Substitutions in a nanobody directed at FliJ

The target is the flagellar protein FliJ from Nannocystis, possibly a single domain of it. All structures and binding outcomes here come from a prediction model and have not been measured.

Target sequence: MDPKQQALQFYQSLGAADELSRKLLTRAAQVQRGRAAALQRRIDDLDKGGTPKEELAKLEAEMERRKTLAGNYDKLESVIGKAITLRAQLDEQKFK

Starting nanobody: EVQLVESGGGLVQAGGSLRLSCVASGITIVFDELAWYRQPPGNERDWVATIFVFDTSYADSVKGRFTVSRDNAKNTLYLQMNSLEPEDTATYYCWDDLNEIWGQGTLVTVSS

Predicted structure:
């Protein structure tokens, strides 16, 4: 099943709170970017203190994972936005 | 008010199967990145599996034997565990990454 079909089925399972879902996903992305930014500051501080590269590498990987997760929340928000638009187009067609 | 509750643990012989459930209340978990961790006796918590929407990933030690899934209508996360080994003995925890909430855990004991 392609990603758009998976997202549409997922969207349909959410009920009537479509715009709330988009707002929640936007906030989720912001949370993850904030966590990534905090990790960057911690990495910078530990690097100045001489922390071993292997330990820094673990923190850097987690920071990148948080950035990727933020992007995934943005993608899901975008897919839900497209599904909302499609549903509105279909509803308009029924009333005309 | 917000909590995750695991169930389905128990005693099982090696080679057996169990399905764990994690029911969320007070929040919807439909969008959240969710994970299973396990803590063997006397050890730290180890990552087992993660699910985000439809994307899943697994620790090498459980690939092919464990399957993570979700039921959005029941606000529930599942872990299907097959071909269990004594090394799988642990307390299993669900984790909601976005809200940073742990469940209380369910004990799985695999006897040889």
């Amino acid at each position: 099943m392609d990603p758009k079909q998976q997202a549409l089925q997922f969207y349909q399972s959410l009920g009537a709170a479509d715009e709330l879902s988009r707002k929640l996903l936007t906030r989720a992305a912001q949370v993850q970017r904030g966590r990534a930014a905090a990790l960057q500051r911690r990495i910078d501080d530990l690097d100045k203190g001489g922390t071993p590269k292997e330990e820094l590498a673990k923190l850097e990987a987690e920071m990148e994972r948080r950035k990727t997760l933020a992007g995934n929340y943005d993608k899901l928000e975008s897919v839900i936005g497209k599904a909302i638009t499609l549903r509105a187009q279909l509803d308009e067609q029924k009333f005309k | 008010e917000v909590q995750l509750v695991e169930s389905g643990g128990g005693l099982v012989q090696a080679g057996g199967s169990l399905r764990l459930s994690c029911v969320a209340s007070g929040i919807t978990i439909v969008f959240d990145e969710l994970a299973w961790y396990r803590q063997p006796p006397g050890n730290e918590r180890d990552w087992v599996a993660t699910i985000f929407v439809f994307d899943t990933s697994y620790a090498d030690s459980v690939k092919g034997r464990f399957t993570v899934s979700r039921d959005n209508a029941k606000n529930t996360l599942y872990l299907q565990m097959n071909s269990l080994e004594p090394e799988d003995t642990a307390t299993y925890y669900c984790w909601d990454d976005l809200n940073e909430i742990w469940g209380q855990g369910t004990l799985v004991t695999v006897s040889s």

Residues are numbered sequentially along each chain, without an antibody numbering scheme. The nanobody lies against the target's helices. In CDR1, Val30 and Phe31 meet a largely hydrophobic target patch around Phe10 and Leu14, while Glu33 pairs with target Arg65. In CDR2, Phe52 rests on target Leu69, Asn72 and Tyr73, and Val53 and Phe54 lie against target Phe10. In CDR3, Asp97, Leu98 and Glu100 gather around target Arg35. Each variant is made from the incumbent, the best design so far, and compared with it.

1. The D97E variant is predicted to be a far weaker binder than the incumbent. Binder Asp97 forms salt bridges with target Arg35, Arg65 and Arg66, a hydrogen bond to Gln32 and a backbone hydrogen bond to Arg35. With glutamate, no reliable binding mode emerges. The charge is unchanged, so the extra methylene probably misplaces the carboxylate.

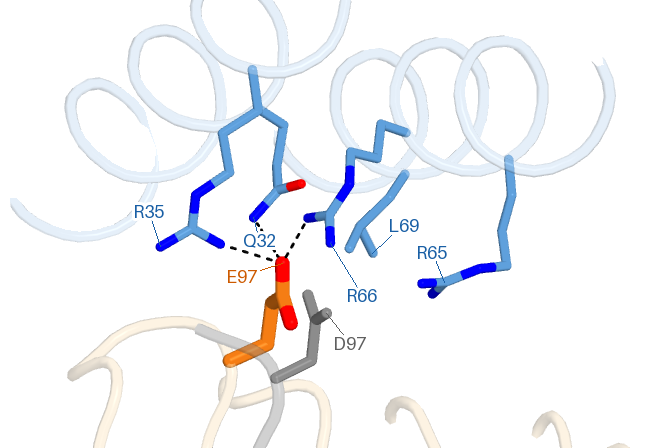
D97E, with the old side chain in gray, the new in orange, and target Gln32, Arg35, Arg65, Arg66 and Leu69 in blue. Here and below, any dashes link polar atoms that lie close in one sampled model; the text goes by what most predictions agree on, which may be fewer bonds.

2. When F54P is set against the incumbent, its computed binding is far inferior. Binder Phe54 lies against target Gln6 and Phe10, whereas the proline variant cannot be placed with confidence. Proline removes the aromatic ring and restricts the backbone, either of which could unsettle CDR2.

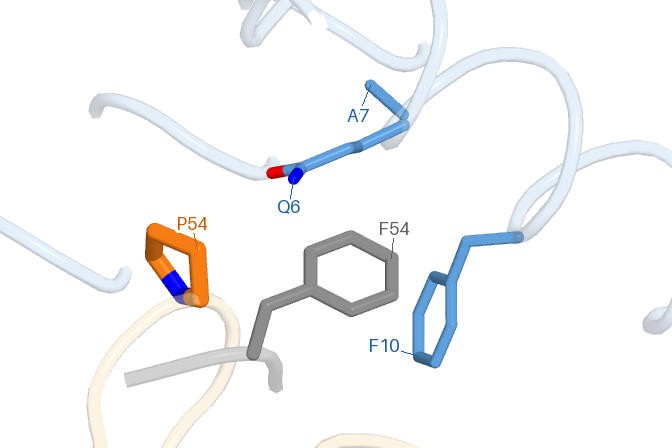
F54P laid onto the earlier design's pose, with target Gln6, Ala7 and Phe10.

3. With V53F, the nanobody is expected to bind less strongly. Binder Val53 touches target Phe10. Phenylalanine keeps that contact and reaches target Leu76, but binder Phe54 loses target Gln6. The added bulk may shift its neighbor, costing more than it gains.

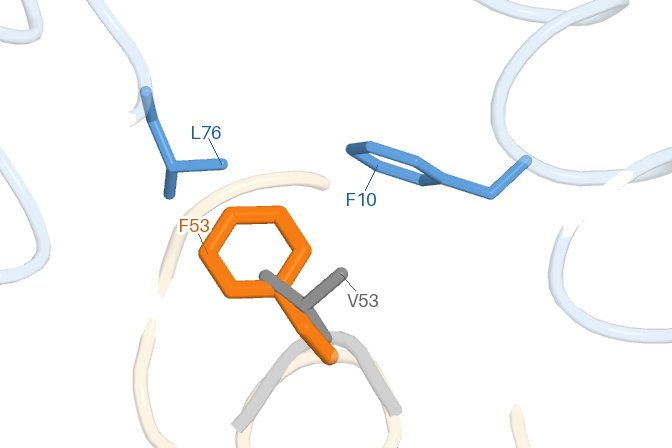
V53F with target Phe10 and Leu76.

4. The L98R variant is modelled as a much weaker binder. Leu98 in CDR3 sits against target Ala28 and Val31, with its backbone hydrogen-bonded to Arg35. Arginine yields no dependable complex, plausibly because it brings a positive charge to a nonpolar spot beside a target arginine.

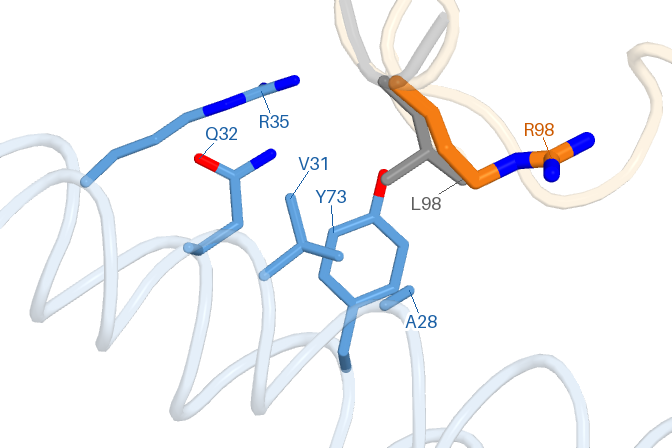
L98R laid onto the earlier design's pose, with target Ala28, Val31, Gln32, Arg35 and Tyr73.

5. Compared with the incumbent, F31Y shows greatly inferior predicted binding. Binder Phe31 nestles among target Phe10, Leu14, Ser21, Leu25, Leu76 and Ile80, while the tyrosine variant has no trustworthy placement. This mostly hydrophobic pocket may lack both room and a hydrogen-bonding partner for the hydroxyl.

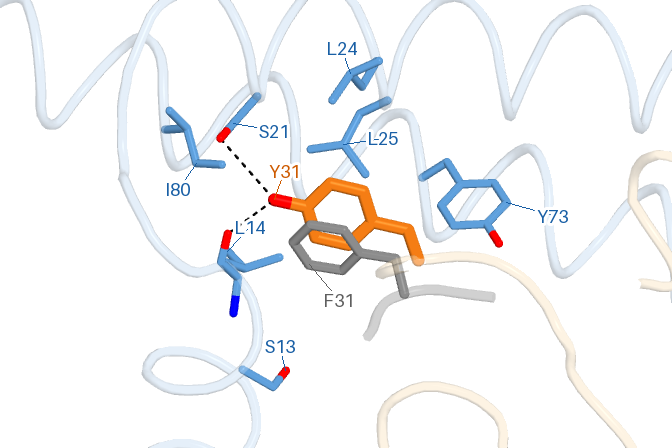
F31Y with target Ser13, Leu14, Ser21, Leu24, Leu25, Tyr73 and Ile80.

6. Given L98S, the nanobody is predicted to bind far less strongly. Serine is too small to cover target Ala28 and Val31 as leucine does, and the docking becomes uncertain. Together with L98R, this suggests that the position needs nonpolar bulk.

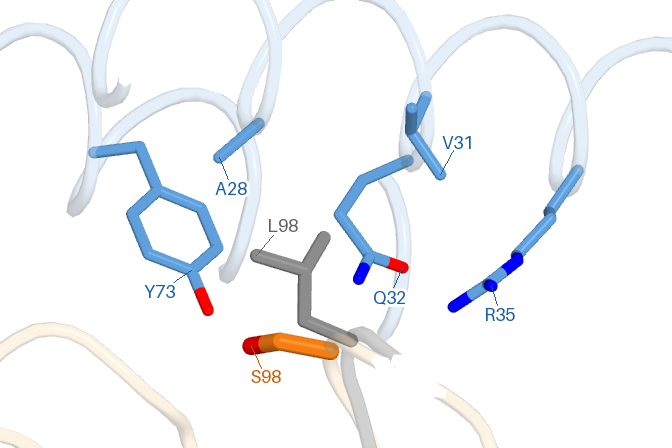
L98S laid onto the earlier design's pose, with target Ala28, Val31, Gln32, Arg35 and Tyr73.

7. The F31T variant is computed to be a much weaker binder. Threonine replaces the ring spanning target Phe10, Leu25 and Ile80 with a short, partly polar group, and no clear binding mode remains. It presumably leaves much of the pocket empty.

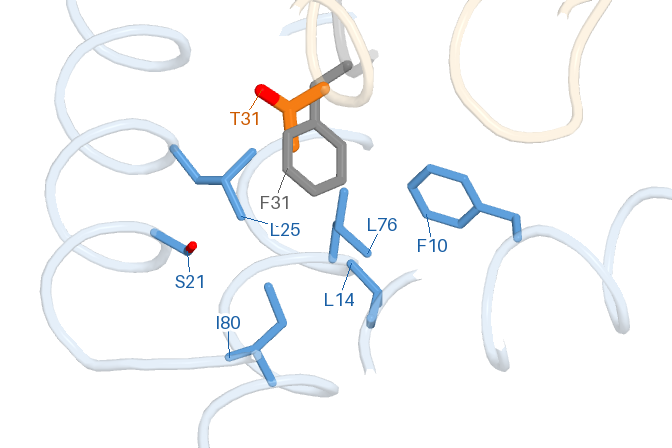
F31T with target Phe10, Leu14, Ser21, Leu25, Leu76 and Ile80.

8. Against the incumbent, the modelled binding of F31N is far inferior. The variant cannot be reliably docked. Asparagine's small amide prefers water and seems a poor replacement for a phenyl ring among the target's leucines.

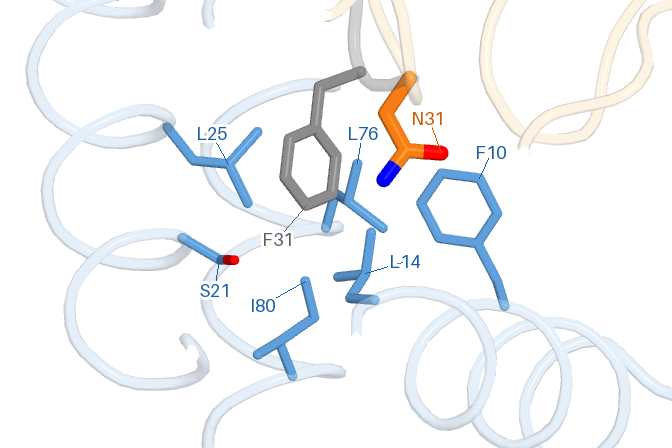
F31N laid onto the earlier design's pose, with target Phe10, Leu14, Ser21, Leu25, Leu76 and Ile80.

9. With D32Y, the nanobody is expected to bind more strongly. Asp32 in CDR1 only grazes target Tyr73, whereas tyrosine lies against both Tyr73 and Leu25. Binder Val30 also gains target Ser13, while binder Phe54 loses target Gln6. An aromatic ring likely suits this nonpolar surface better than a carboxylate does. The variant becomes the incumbent.

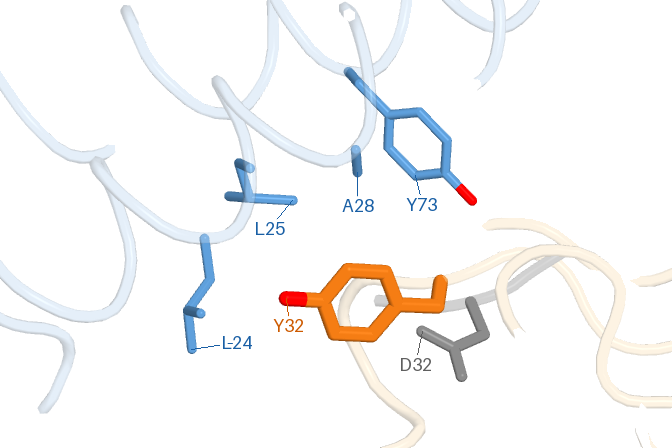
D32Y with target Leu24, Leu25, Ala28 and Tyr73.

10. The F31V variant is predicted to be a far weaker binder than the new incumbent. Binder Phe31 now contacts target Phe10, Ser13, Leu14, Ala17, Leu76 and Ile80; valine touches only Leu25 and Leu76. Binder Val30 also loses target Ser13, and binder Tyr32 loses target Leu25 and Tyr73. Hydrophobicity alone appears insufficient, and the full ring may help seat the whole loop.

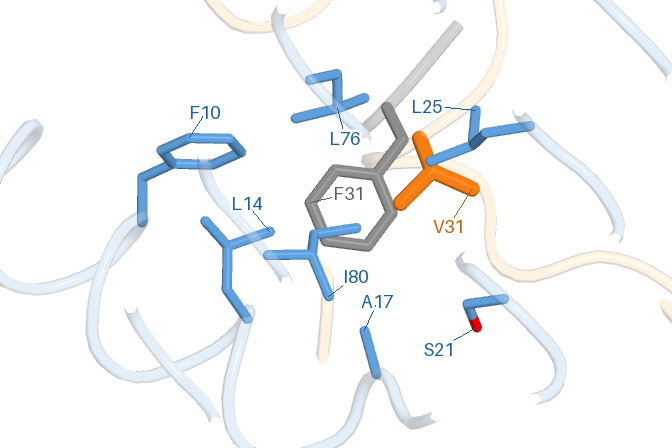
F31V with target Phe10, Leu14, Ala17, Ser21, Leu25, Leu76 and Ile80.

11. Set against the incumbent, D97T has greatly inferior computed binding. Binder Asp97 here pairs with target Arg35 and Arg66 and hydrogen-bonds to Gln32. Neutral threonine cannot form salt bridges, and no credible complex results. Read alongside D97E, this suggests that both charge and length matter.

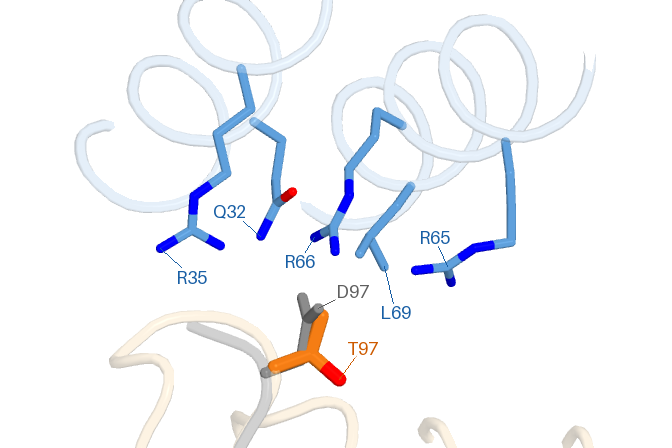
D97T laid onto the earlier design's pose, with target Gln32, Arg35, Arg65, Arg66 and Leu69.

12. If it carries D55S, the nanobody is predicted to bind more strongly. Neither aspartate nor serine at this CDR2 position keeps a lasting contact with the target, so the contacts do not explain the gain. This variant, which retains D32Y, becomes the incumbent.

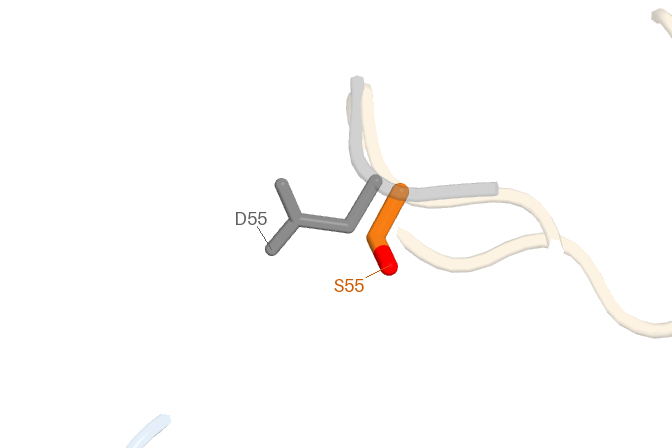
D55S, with no target residue close enough to be drawn.

13. The V30I variant is modelled as a much weaker binder. Val30 in CDR1 rests on target Ser13, which isoleucine only brushes. Binder Phe31 loses target Phe10 and Ser13, and binder Tyr32 loses target Leu25, although binder Asp97 regains its salt bridge to target Arg65. The slightly larger side chain apparently pushes CDR1 out of position.

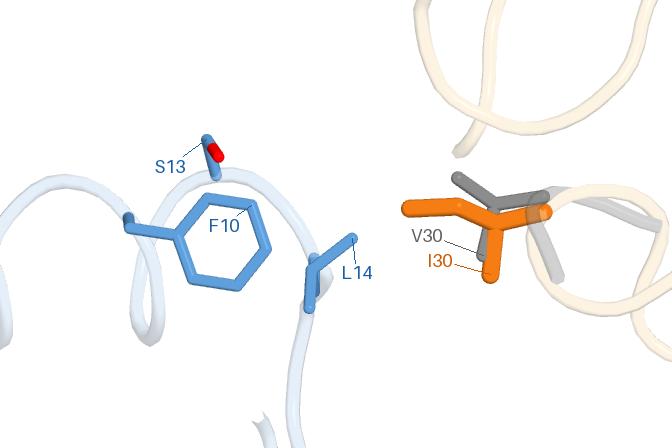
V30I with target Phe10, Ser13 and Leu14.

14. When F54P is set against the present incumbent, its predicted binding is far inferior. Binder Phe54 now lies on target Ala7 and Phe10, while proline makes no sustained contact. A hydrogen bond from Asp71 in the binder's framework to target Gln9 also disappears, though binder Asp97 picks up target Arg65. As in variant 2, the missing ring or the stiffer backbone could be responsible.

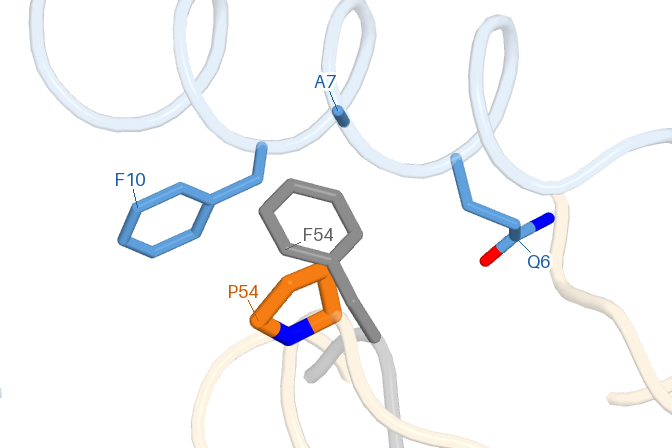
F54P with target Gln6, Ala7 and Phe10.

15. With E33D, the nanobody is expected to bind far less strongly. Glu33 in CDR1 forms a salt bridge with target Arg65, lies along Leu69 and makes a backbone hydrogen bond to Tyr73. Aspartate leaves the binding mode unresolved, probably because it is too short to reach the arginine as well.

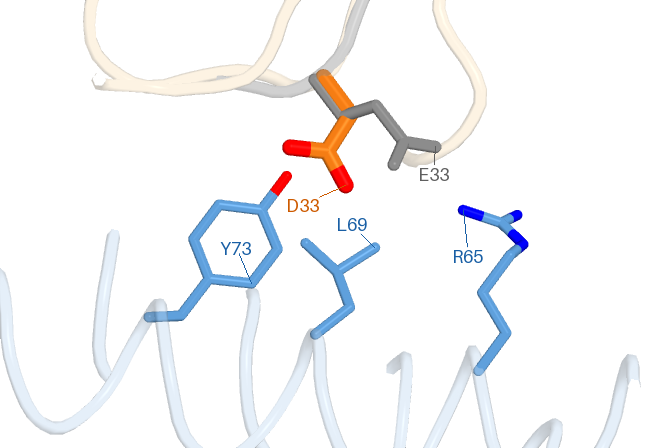
E33D laid onto the earlier design's pose, with target Arg65, Leu69 and Tyr73.

16. The F31H variant is computed to be a far weaker binder. Histidine offers a smaller, more polar ring to the pocket lined by target Phe10, Leu14, Leu76 and Ile80, and no convincing placement is found. Like tyrosine, it suggests that aromaticity alone is not enough.

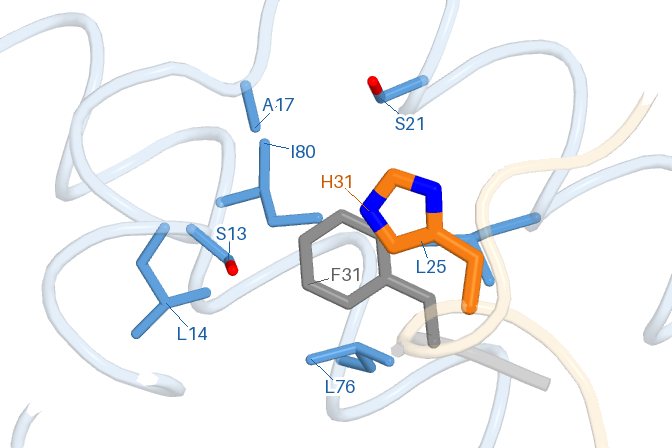
F31H laid onto the earlier design's pose, with target Ser13, Leu14, Ala17, Ser21, Leu25, Leu76 and Ile80.

The best design overall is D32Y/D55S. It is predicted to bind far better than the starting nanobody, and its modelled interface carries moderate confidence.

Final sequence: EVQLVESGGGLVQAGGSLRLSCVASGITIVFYELAWYRQPPGNERDWVATIFVFSTSYADSVKGRFTVSRDNAKNTLYLQMNSLEPEDTATYYCWDDLNEIWGQGTLVTVSS

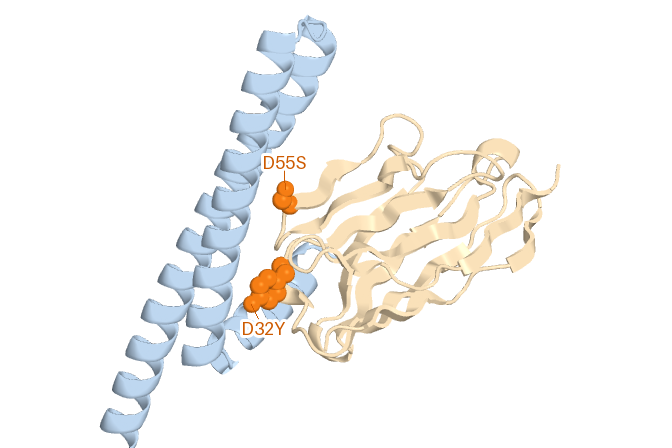
The final complex, with the target in pale blue, the binder in pale orange and the side chains changed from the start as orange spheres.

Against this target, the predictions favor nonpolar packing combined with precisely placed acids. Binder position 31 needs a large, wholly nonpolar ring, best supplied by phenylalanine, in the pocket around target Leu14, Leu76 and Ile80. Beside it, binder Tyr32 covers target Leu25 and Tyr73. Binder Phe54 is favored against target Phe10, and binder Leu98 against target Ala28 and Val31. The target's arginines call for the longer glutamate at binder position 33 and the shorter aspartate at 97. Serine is preferred to aspartate at binder position 55, for reasons that remain unclear. In the binder, the predictions argue against enlarging Val30 or Val53, putting proline at 54, placing small or polar side chains at 31 or 98, neutralizing Asp97, and changing the length of the acids at 33 and 97.